The target is a monooxygenase from Mycobacteriales.

Target sequence: MAIIGSYERHPDLGCEAVVFLDEESDACVQLQRDLPGGPRAAEYCLTTGASAPVYDAVTQWRRVDDRFEFALVPRAARLFGDEVISFDVIAGDDVTVDELAEHVERLLR

Starting nanobody, numbered sequentially along its chain: QVQLVESGGGLVQAGDSLRLSCAASGRTAGILAMAWFRQAPGKEREFVAAIELGDGSTYYADSVRGRFTISKDNAKNTVNLRMNSLKSEDTAIYYCAASMLLLGDKIGLEEAYKYWGQGTQVTVSS

Modelled complex:
């Protein structure tokens, strides 16, 4: 199952996001964090648009080749139905999978 | 890559009610907020109401609070605006807008919304 990964930076709104989109199911998983100086810059959230966002939702993550895996805190696991979410990533326009991994690492710190 | 289509506008008398609908199509995954804005002739476009799709939280401009209700229909990818007790000052083109961001206190900002519909005219006669 191919998932399109992209990165967005919004200086005018003071935030940035890594977006994972499943074109077949039209489902989305998004990591979002305020840029430095924002009200929530010390935390990030994980959201799908189908439920409330979960802040600081990832306990561990890893990447093997193009496969991204995220272990979730209990509340996020209950909302998303899995303790670990994983998928194979195809990079969207203007980004590489290596760059996406760098953005993920930075957003999750 | 997202299309928004408004419907339900029309000509009504003061005191009447109308229901506007906004249907989203295309790549709608990742839409986190939808909103209504309006623009009266000769005025700047102003915020009316918004809903965060994840938790259902709603937000209203002071001028419509208590009279308008925004809601979502999950089965249809549709957001509705029920407008009660309409006044002549509510006459405007009403635009549906959508954002791919979690907006928080920025939910009323026009620049937070990437996708816009063509608008539907609401005219309230006295």
């Amino acid at each position: 199952m191919a998932i399109i990964g992209s990165y967005e930076r919004h200086p005018d709104l003071g935030c940035e996001a890594v977006v994972f989109l499943d074109e077949e199911s039209d489902a989305c998983v998004q990591l979002q964090r305020d840029l430095p100086g924002g009200p929530r810059a010390a935390e990030y959230c994980l959201t799908t648009g189908a439920s409330a966002p979960v802040y600081d939702a990832v306990t561990q993550w890893r990447r093997v080749d193009d496969r991204f895996e995220f272990a979730l805190v209990p509340r996020a696991a209950r909302l998303f139905g899995d303790e670990v979410i994983s998928f194979d990533v195809i990079a969207g326009d203007d980004v590489t999978v290596d760059e996406l991994a760098e953005h993920v690492e930075r957003l999750l710190r | 890559q997202v299309q928004l289509v408004e419907s339900g506008g029309g000509l009504v008398q003061a005191g009447d009610s109308l229901r506007l609908s906004c249907a989203a199509s295309g790549r709608t995954a990742g839409i986190l907020a939808m909103a209504w804005f309006r623009q009266a002739p000769g005025k700047e476009r102003e915020f009316v109401a918004a809903i965060e799709l994840g938790d259902g939280s709603t937000y209203y401009a002071d001028s419509v609070r208590g009279r308008f209700t925004i809601s979502k229909d999950n089965a249809k990818n549709t957001v509705n605006l029920r407008m009660n007790s309409l006044k002549s000052e509510d006459t405007a083109i009403y635009y549906c807008a959508a954002s791919m961001l979690l907006l928080g206190d920025k939910i009323g900002l026009e620049e937070a919304y990437k996708y816009w519909g063509q608008g539907t005219q609401v005219t309230v006669s006295s």

All structures and effects described here are predictions from a model, and none has been checked by experiment.

## L102D

Leu102, in the binder's CDR3 loop, rests against the target's Pro53 and hydrogen-bonds through its backbone to Gln32. What happens if it becomes aspartate?

Computed binding drops sharply, and the variant cannot be placed reliably on the target. Aspartate has the same backbone groups, so the likely trouble is its short, charged side chain beside a nonpolar proline ring.

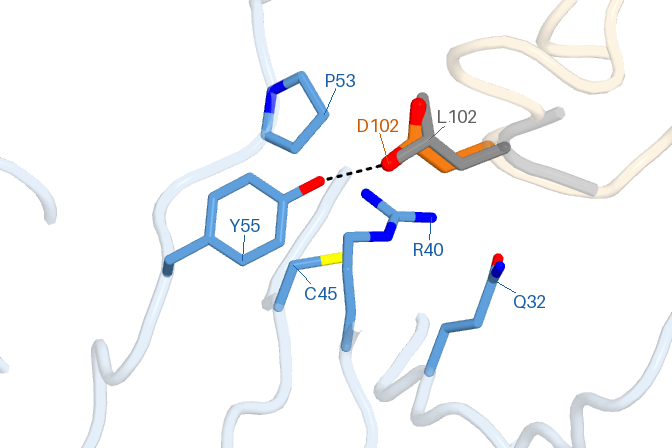
L102D near the target's Gln32 and Pro53, with the old side chain in gray, the new one in orange and target residues in blue. The close-ups each come from a single predicted structure, whose polar contacts are dashed; a bond that most other predictions lack is treated as absent in the text.

## L101S

Next door, the binder's Leu101 lies against His10 and Cys15 of the target. How does a small, polar serine fare there?

The modelled interaction gets much weaker, with no clear binding position. Serine probably leaves bare the surface that leucine covers.

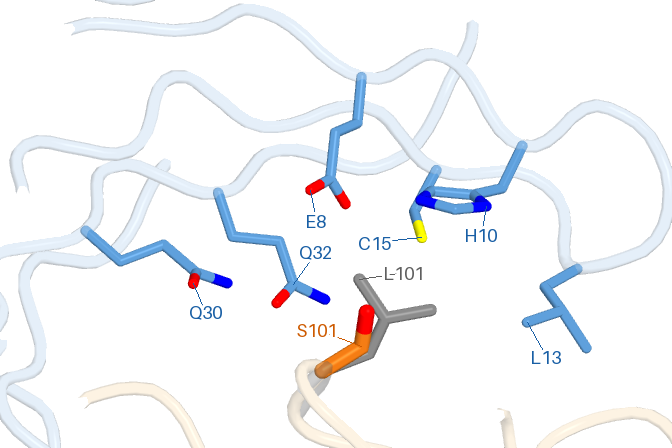
L101S, laid onto the earlier design's pose, near the target's His10 and Cys15.

## L32K, G54R and L101A

The binder's Leu32 contacts the target's Thr47, Gly54 skims the target loop from Gly49 to Ala52, and Leu101 meets His10 and Cys15. What if they become lysine, arginine and alanine, respectively?

Together they are predicted to impair binding severely, and no dependable complex emerges. Shortening Leu101 is a plausible cause, given the serine result, but either new charge could contribute.

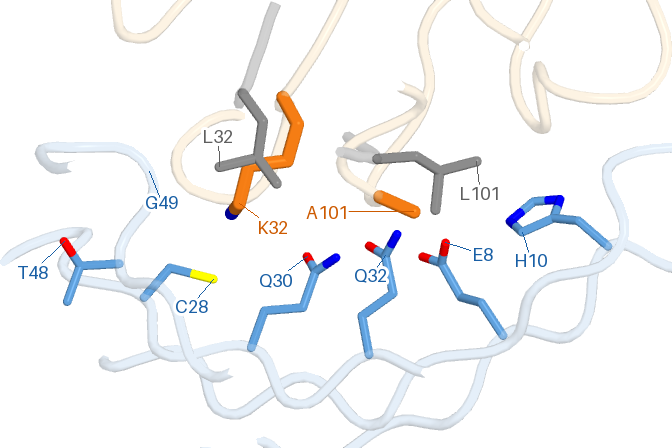
L101A and L32K, with target residues including His10, Gln30 and Gly49.

## A112L

Ala112 in CDR3 touches the target's Leu13. What does a larger hydrophobic side chain, leucine, do to this pairing?

Computed binding goes down. The variant's placement is uncertain, so we can only infer that the extra bulk lacks room.

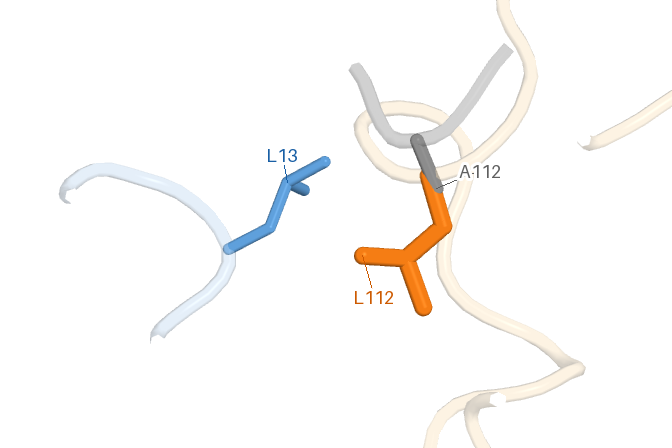
A112L beside the target's Leu13.

## G30W

Gly30, in the binder's CDR1, only grazes the target's Cys28. What follows from putting tryptophan here?

The modelled interaction weakens, and its geometry becomes unclear. The broad, rigid ring may be more than this spot can hold.

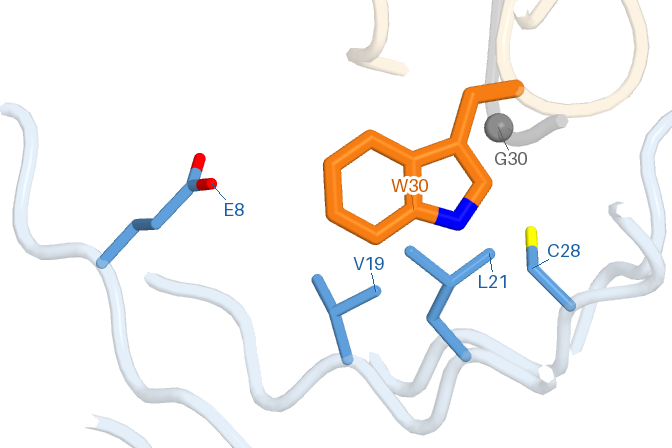
G30W near the target's Val19, Leu21 and Cys28.

## I31E, L32V and L101A

On the binder, Ile31 brushes the target's Gly49, Leu32 sits against its Thr47, and Leu101 against its His10 and Cys15. How do glutamate, valine and alanine do in their places?

Computed binding falls steeply, leaving no trustworthy arrangement to inspect. Lost hydrophobic contact is a reasonable guess, and Leu101 is again involved, though the effects cannot be separated.

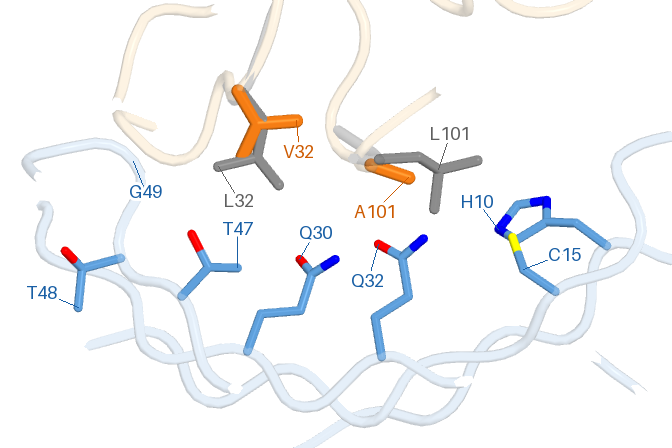
L101A and L32V, laid onto the earlier design's pose, near the target's His10, Cys15 and Thr47.

## A29L

The binder's Ala29 nestles against the target's Asp26 and Ala27, with a hydrogen bond from its backbone to Asp26. What if it grows into leucine?

This is predicted to impair binding greatly, and the model settles on no convincing complex. A bigger side chain may push CDR1 too far out to keep that bond.

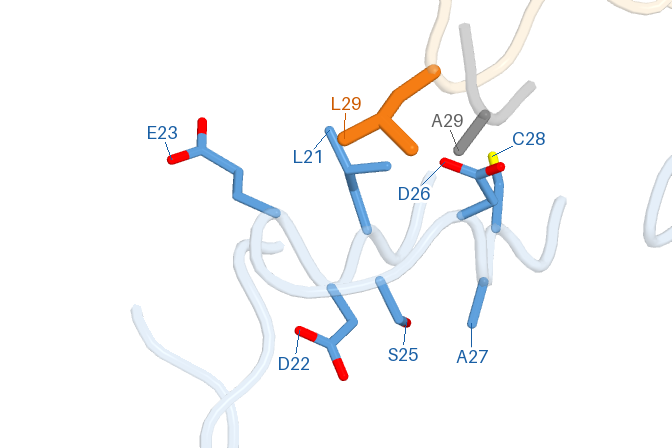
A29L among target residues including Leu21, Asp26 and Ala27.

## T28K

Thr28 in CDR1 hydrogen-bonds to the target's Asp26. What comes of exchanging it for a long, positively charged lysine?

The modelled interaction gets stronger, and T28K enters the working design. Lys28 bonds to Asp26 through its backbone. Its charge probably suits this acidic stretch of the target, although it forms no salt bridge in this structure.

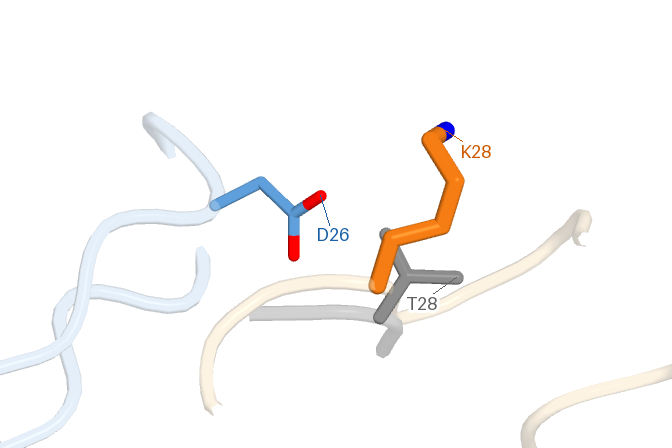
T28K beside the target's Asp26.

## G30I

Return to the binder's Gly30 and its faint contact with the target's Cys28. How does isoleucine behave here?

Computed binding is about the same, so the working design keeps glycine. Ile30 leans on the target's Leu21, and the binder's Lys28 gains a salt bridge to Asp26. There seems to be room for a medium-sized side chain, but added contacts need not bring a net gain.

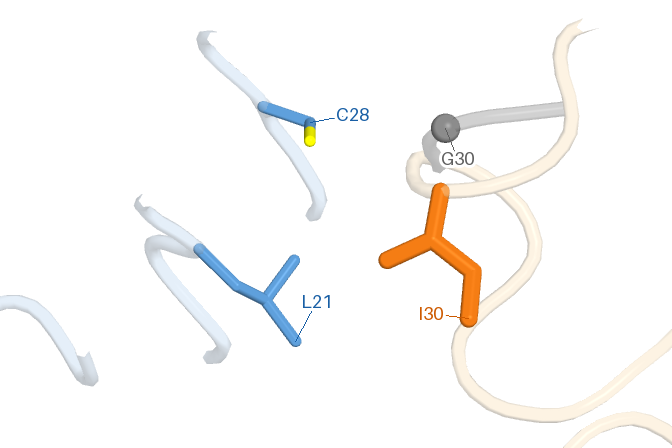
G30I near the target's Leu21 and Cys28.

## D55R, L102Y and E111D

Asp55 in CDR2 touches the target's Ala52. In CDR3, Leu102 engages the target's Gln32 and Pro53, and Glu111 just reaches its Leu13. What happens with arginine, tyrosine and aspartate in their places?

The modelled interaction becomes far weaker, with no well-defined fit. The reversed charge at 55 or the bulky, hydroxyl-tipped ring at 102 could be responsible, but no change is isolated.

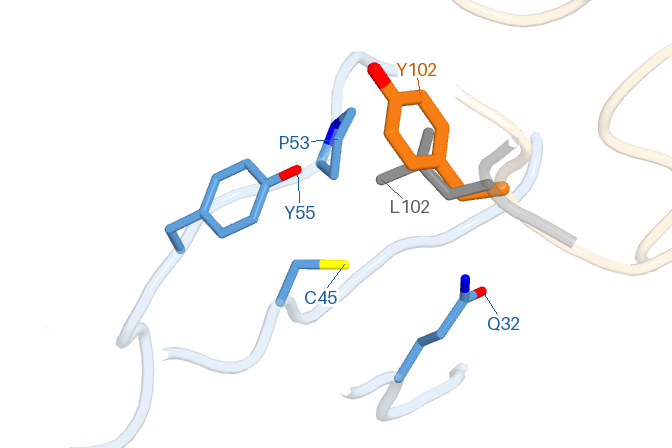
L102Y near the target's Gln32, Pro53 and Tyr55.

## K28A

The working design's Lys28 bonds to the target's Asp26 through its backbone. What does trimming the side chain to alanine do?

Computed binding declines, so lysine stays. Ala28 makes no lasting contact, and its neighbour Ala29 also loses its backbone bond to Asp26. The lysine side chain may therefore help position the loop for these bonds.

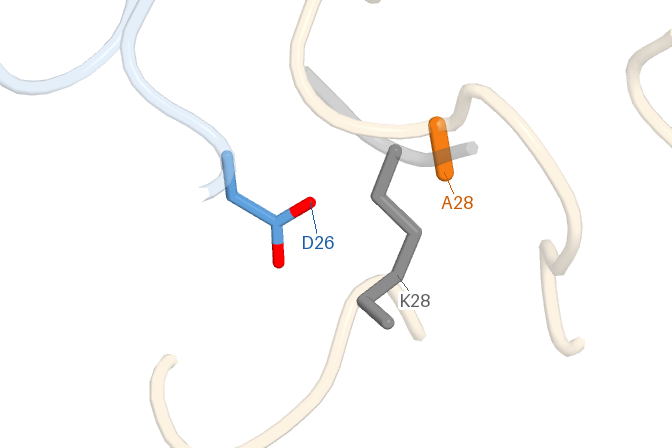
K28A beside the target's Asp26.

## R27P, L101F and L102F

The binder's Arg27 now lies against the target's Leu21, while Leu101 meets His10 and Cys15, and Leu102 meets Gln32 and Pro53. What if the arginine becomes proline and both leucines become phenylalanine?

The combination is predicted to impair binding. Pro27 has no stable hold on the target. Yet Phe102 keeps leucine's contacts, and Phe101 adds the target's Glu8, Leu13, Glu16, Ala17 and Gln32. The binder also gains a backbone hydrogen bond from Gly54 to Ser51, and new links from Leu103 and Lys106 to Leu13.

These contacts do not readily explain the result. Proline may distort CDR1, or the rings may fit with some strain.

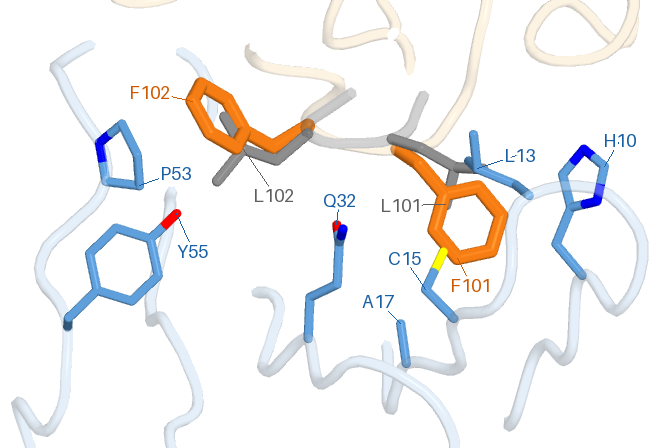
L101F and L102F among target residues including His10, Cys15, Gln32 and Pro53.

## L101D

Aspartate is branched like leucine but carries a negative charge. How does it do in place of the binder's Leu101, against the target's His10 and Cys15?

Computed binding plunges, and no reliable orientation is found. Burying a charge means stripping away its water, a cost this site probably cannot repay.

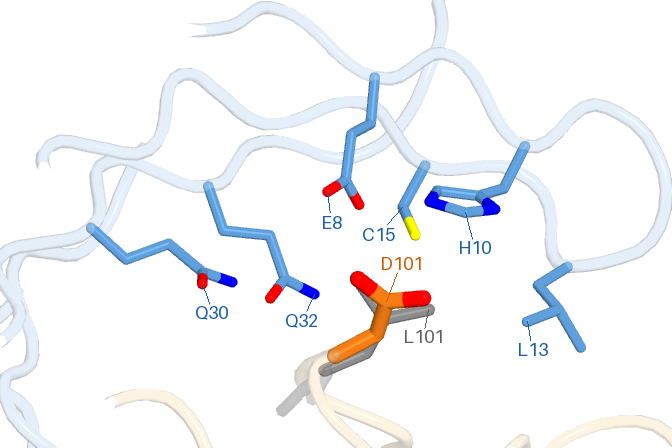
L101D, laid onto the earlier design's pose, near the target's Glu8, His10 and Cys15.

## M100G

Met100 in CDR3 makes a backbone hydrogen bond to the target's Gln30. What happens when glycine removes its side chain altogether?

Computed binding goes up, and M100G joins T28K in the working design. The bond to Gln30 remains. The binder's Leu102 now also reaches the target's Thr47, while its Arg27 leaves Leu21. Less bulk or a more flexible backbone may let CDR3 settle more comfortably.

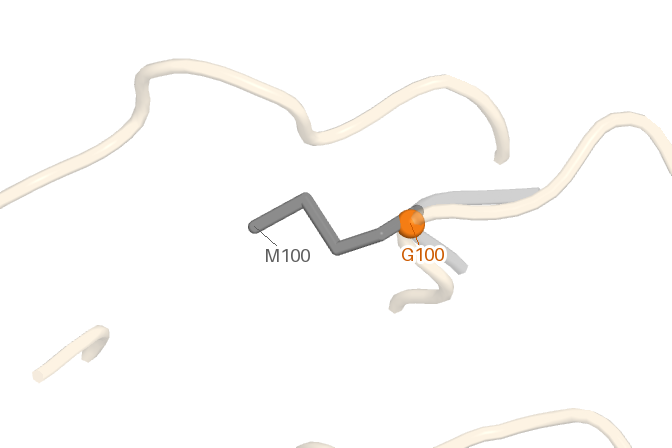
M100G, with no target residue close enough to be drawn.

## K28R

In this working design, Lys28 has only glancing contact with the target's Asp26. What does arginine do here?

The modelled interaction is essentially unchanged, and lysine is retained. Arg28 touches Asp26 just as lightly, which suggests that a long, positive side chain matters more than its exact shape.

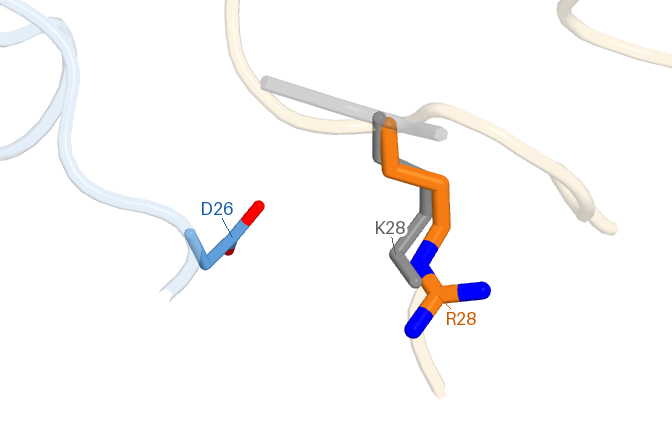
K28R beside the target's Asp26.

## L101A

The binder's Leu101 still rests on the target's His10 and Cys15. What does alanine do here as the only change?

It is predicted to impair binding heavily, and the variant has no secure placement. Alanine, serine and aspartate have now each had this effect alone, so the site appears to need size as well as nonpolar character.

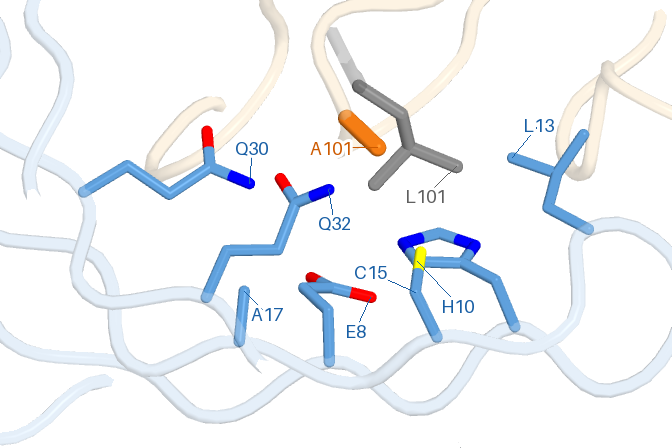
L101A near the target's His10, Cys15, Ala17 and Gln32.

## E111T

Glu111 in CDR3 sits at the fringe of the target's Asp12 and Leu13. What is the effect of a neutral threonine?

Computed binding holds level, and the change is not kept. Thr111 stays at the same fringe, so removing the negative charge near Asp12 seems insufficient to make a difference.

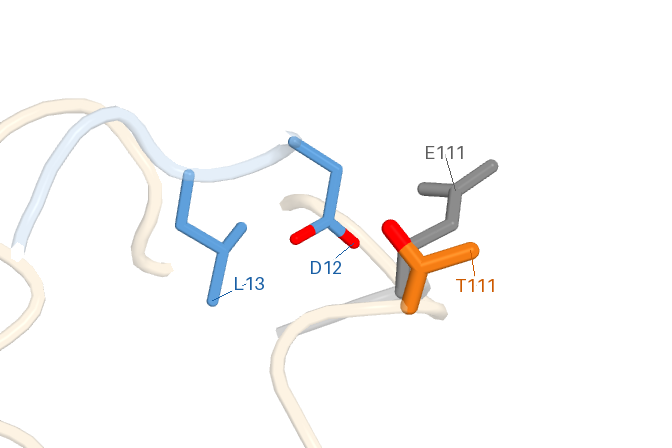
E111T near the target's Asp12 and Leu13.

## G30I, A33V and E111Y

The binder's Gly30 lightly touches the target's Leu21 and Cys28, Ala33 has no consistent partner on the target, and Glu111 skirts Asp12 and Leu13. What do isoleucine, valine and tyrosine do together?

They are predicted to improve binding, and all three enter the working design. Ile30 fits against the target's Cys28 and Gln30, Tyr111 lies on its Asp12 and Leu13, and Val33 still lacks a partner. Elsewhere on the binder, Lys28 takes over from Arg27 in packing against Glu23, Leu101 reaches Gln32, and Ala29 stops resting on Asp26.

Fuller packing at 30 and 111 is a plausible reason. Still, G30I alone makes little difference in an earlier working design, and no single change can take the credit.

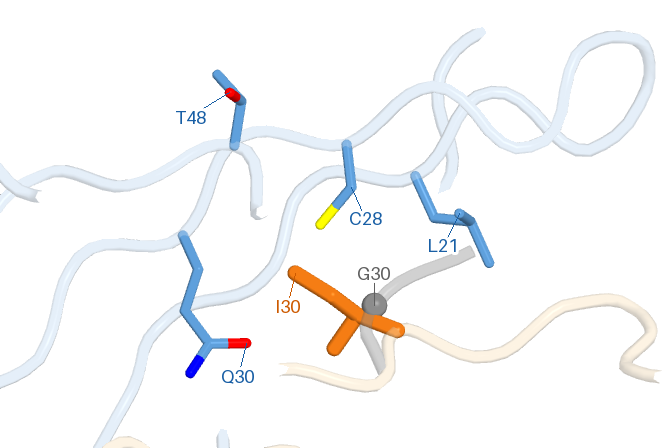
G30I near the target's Leu21, Cys28 and Gln30.

## The resulting design

The best design carries T28K, G30I, A33V, M100G and E111Y. Its computed binding is far stronger than the starting nanobody's, and its interface is predicted with moderate confidence.

Final sequence: QVQLVESGGGLVQAGDSLRLSCAASGRKAIILVMAWFRQAPGKEREFVAAIELGDGSTYYADSVRGRFTISKDNAKNTVNLRMNSLKSEDTAIYYCAASGLLLGDKIGLEYAYKYWGQGTQVTVSS

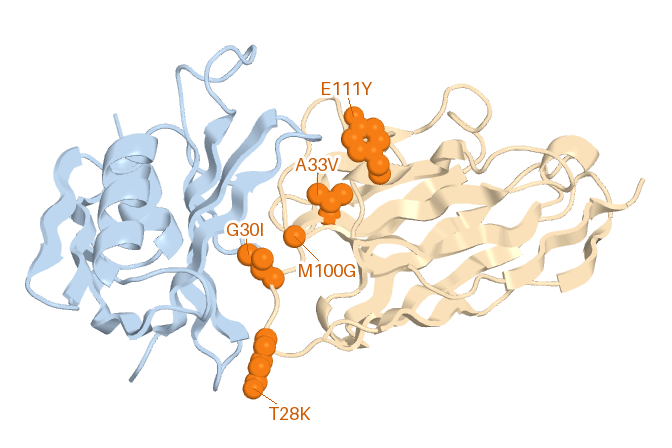
The whole final complex, with the target in pale blue, the binder in pale orange and side chains that differ from the start as orange spheres.

So what does this target want from a binder? The predictions favor an interface built on CDR3, with backbone hydrogen bonds from positions 100 and 102 to the target's Gln30 and Gln32. They favor glycine over methionine at 100, leucine at 101 against His10 and Cys15, and leucine at 102 against Pro53.

Around that core, they favor lysine or arginine at binder position 28, near the target's acidic Glu23 and Asp26. The binder's Ile30 and Tyr111 add packing, though their benefit appears only as a set with Val33. Its Leu32, Asp55 and Lys106 keep contact with the target's Thr47, Ala52 and Leu13, respectively, but none is varied alone.

The predictions argue most strongly against small or acidic side chains at binder position 101, aspartate at 102 and leucine at 29. They also disfavor alanine at 28, tryptophan at 30 and leucine at 112. Aromatic rings at 101 and 102 occur only in combinations with weaker computed binding, so their own effect remains open.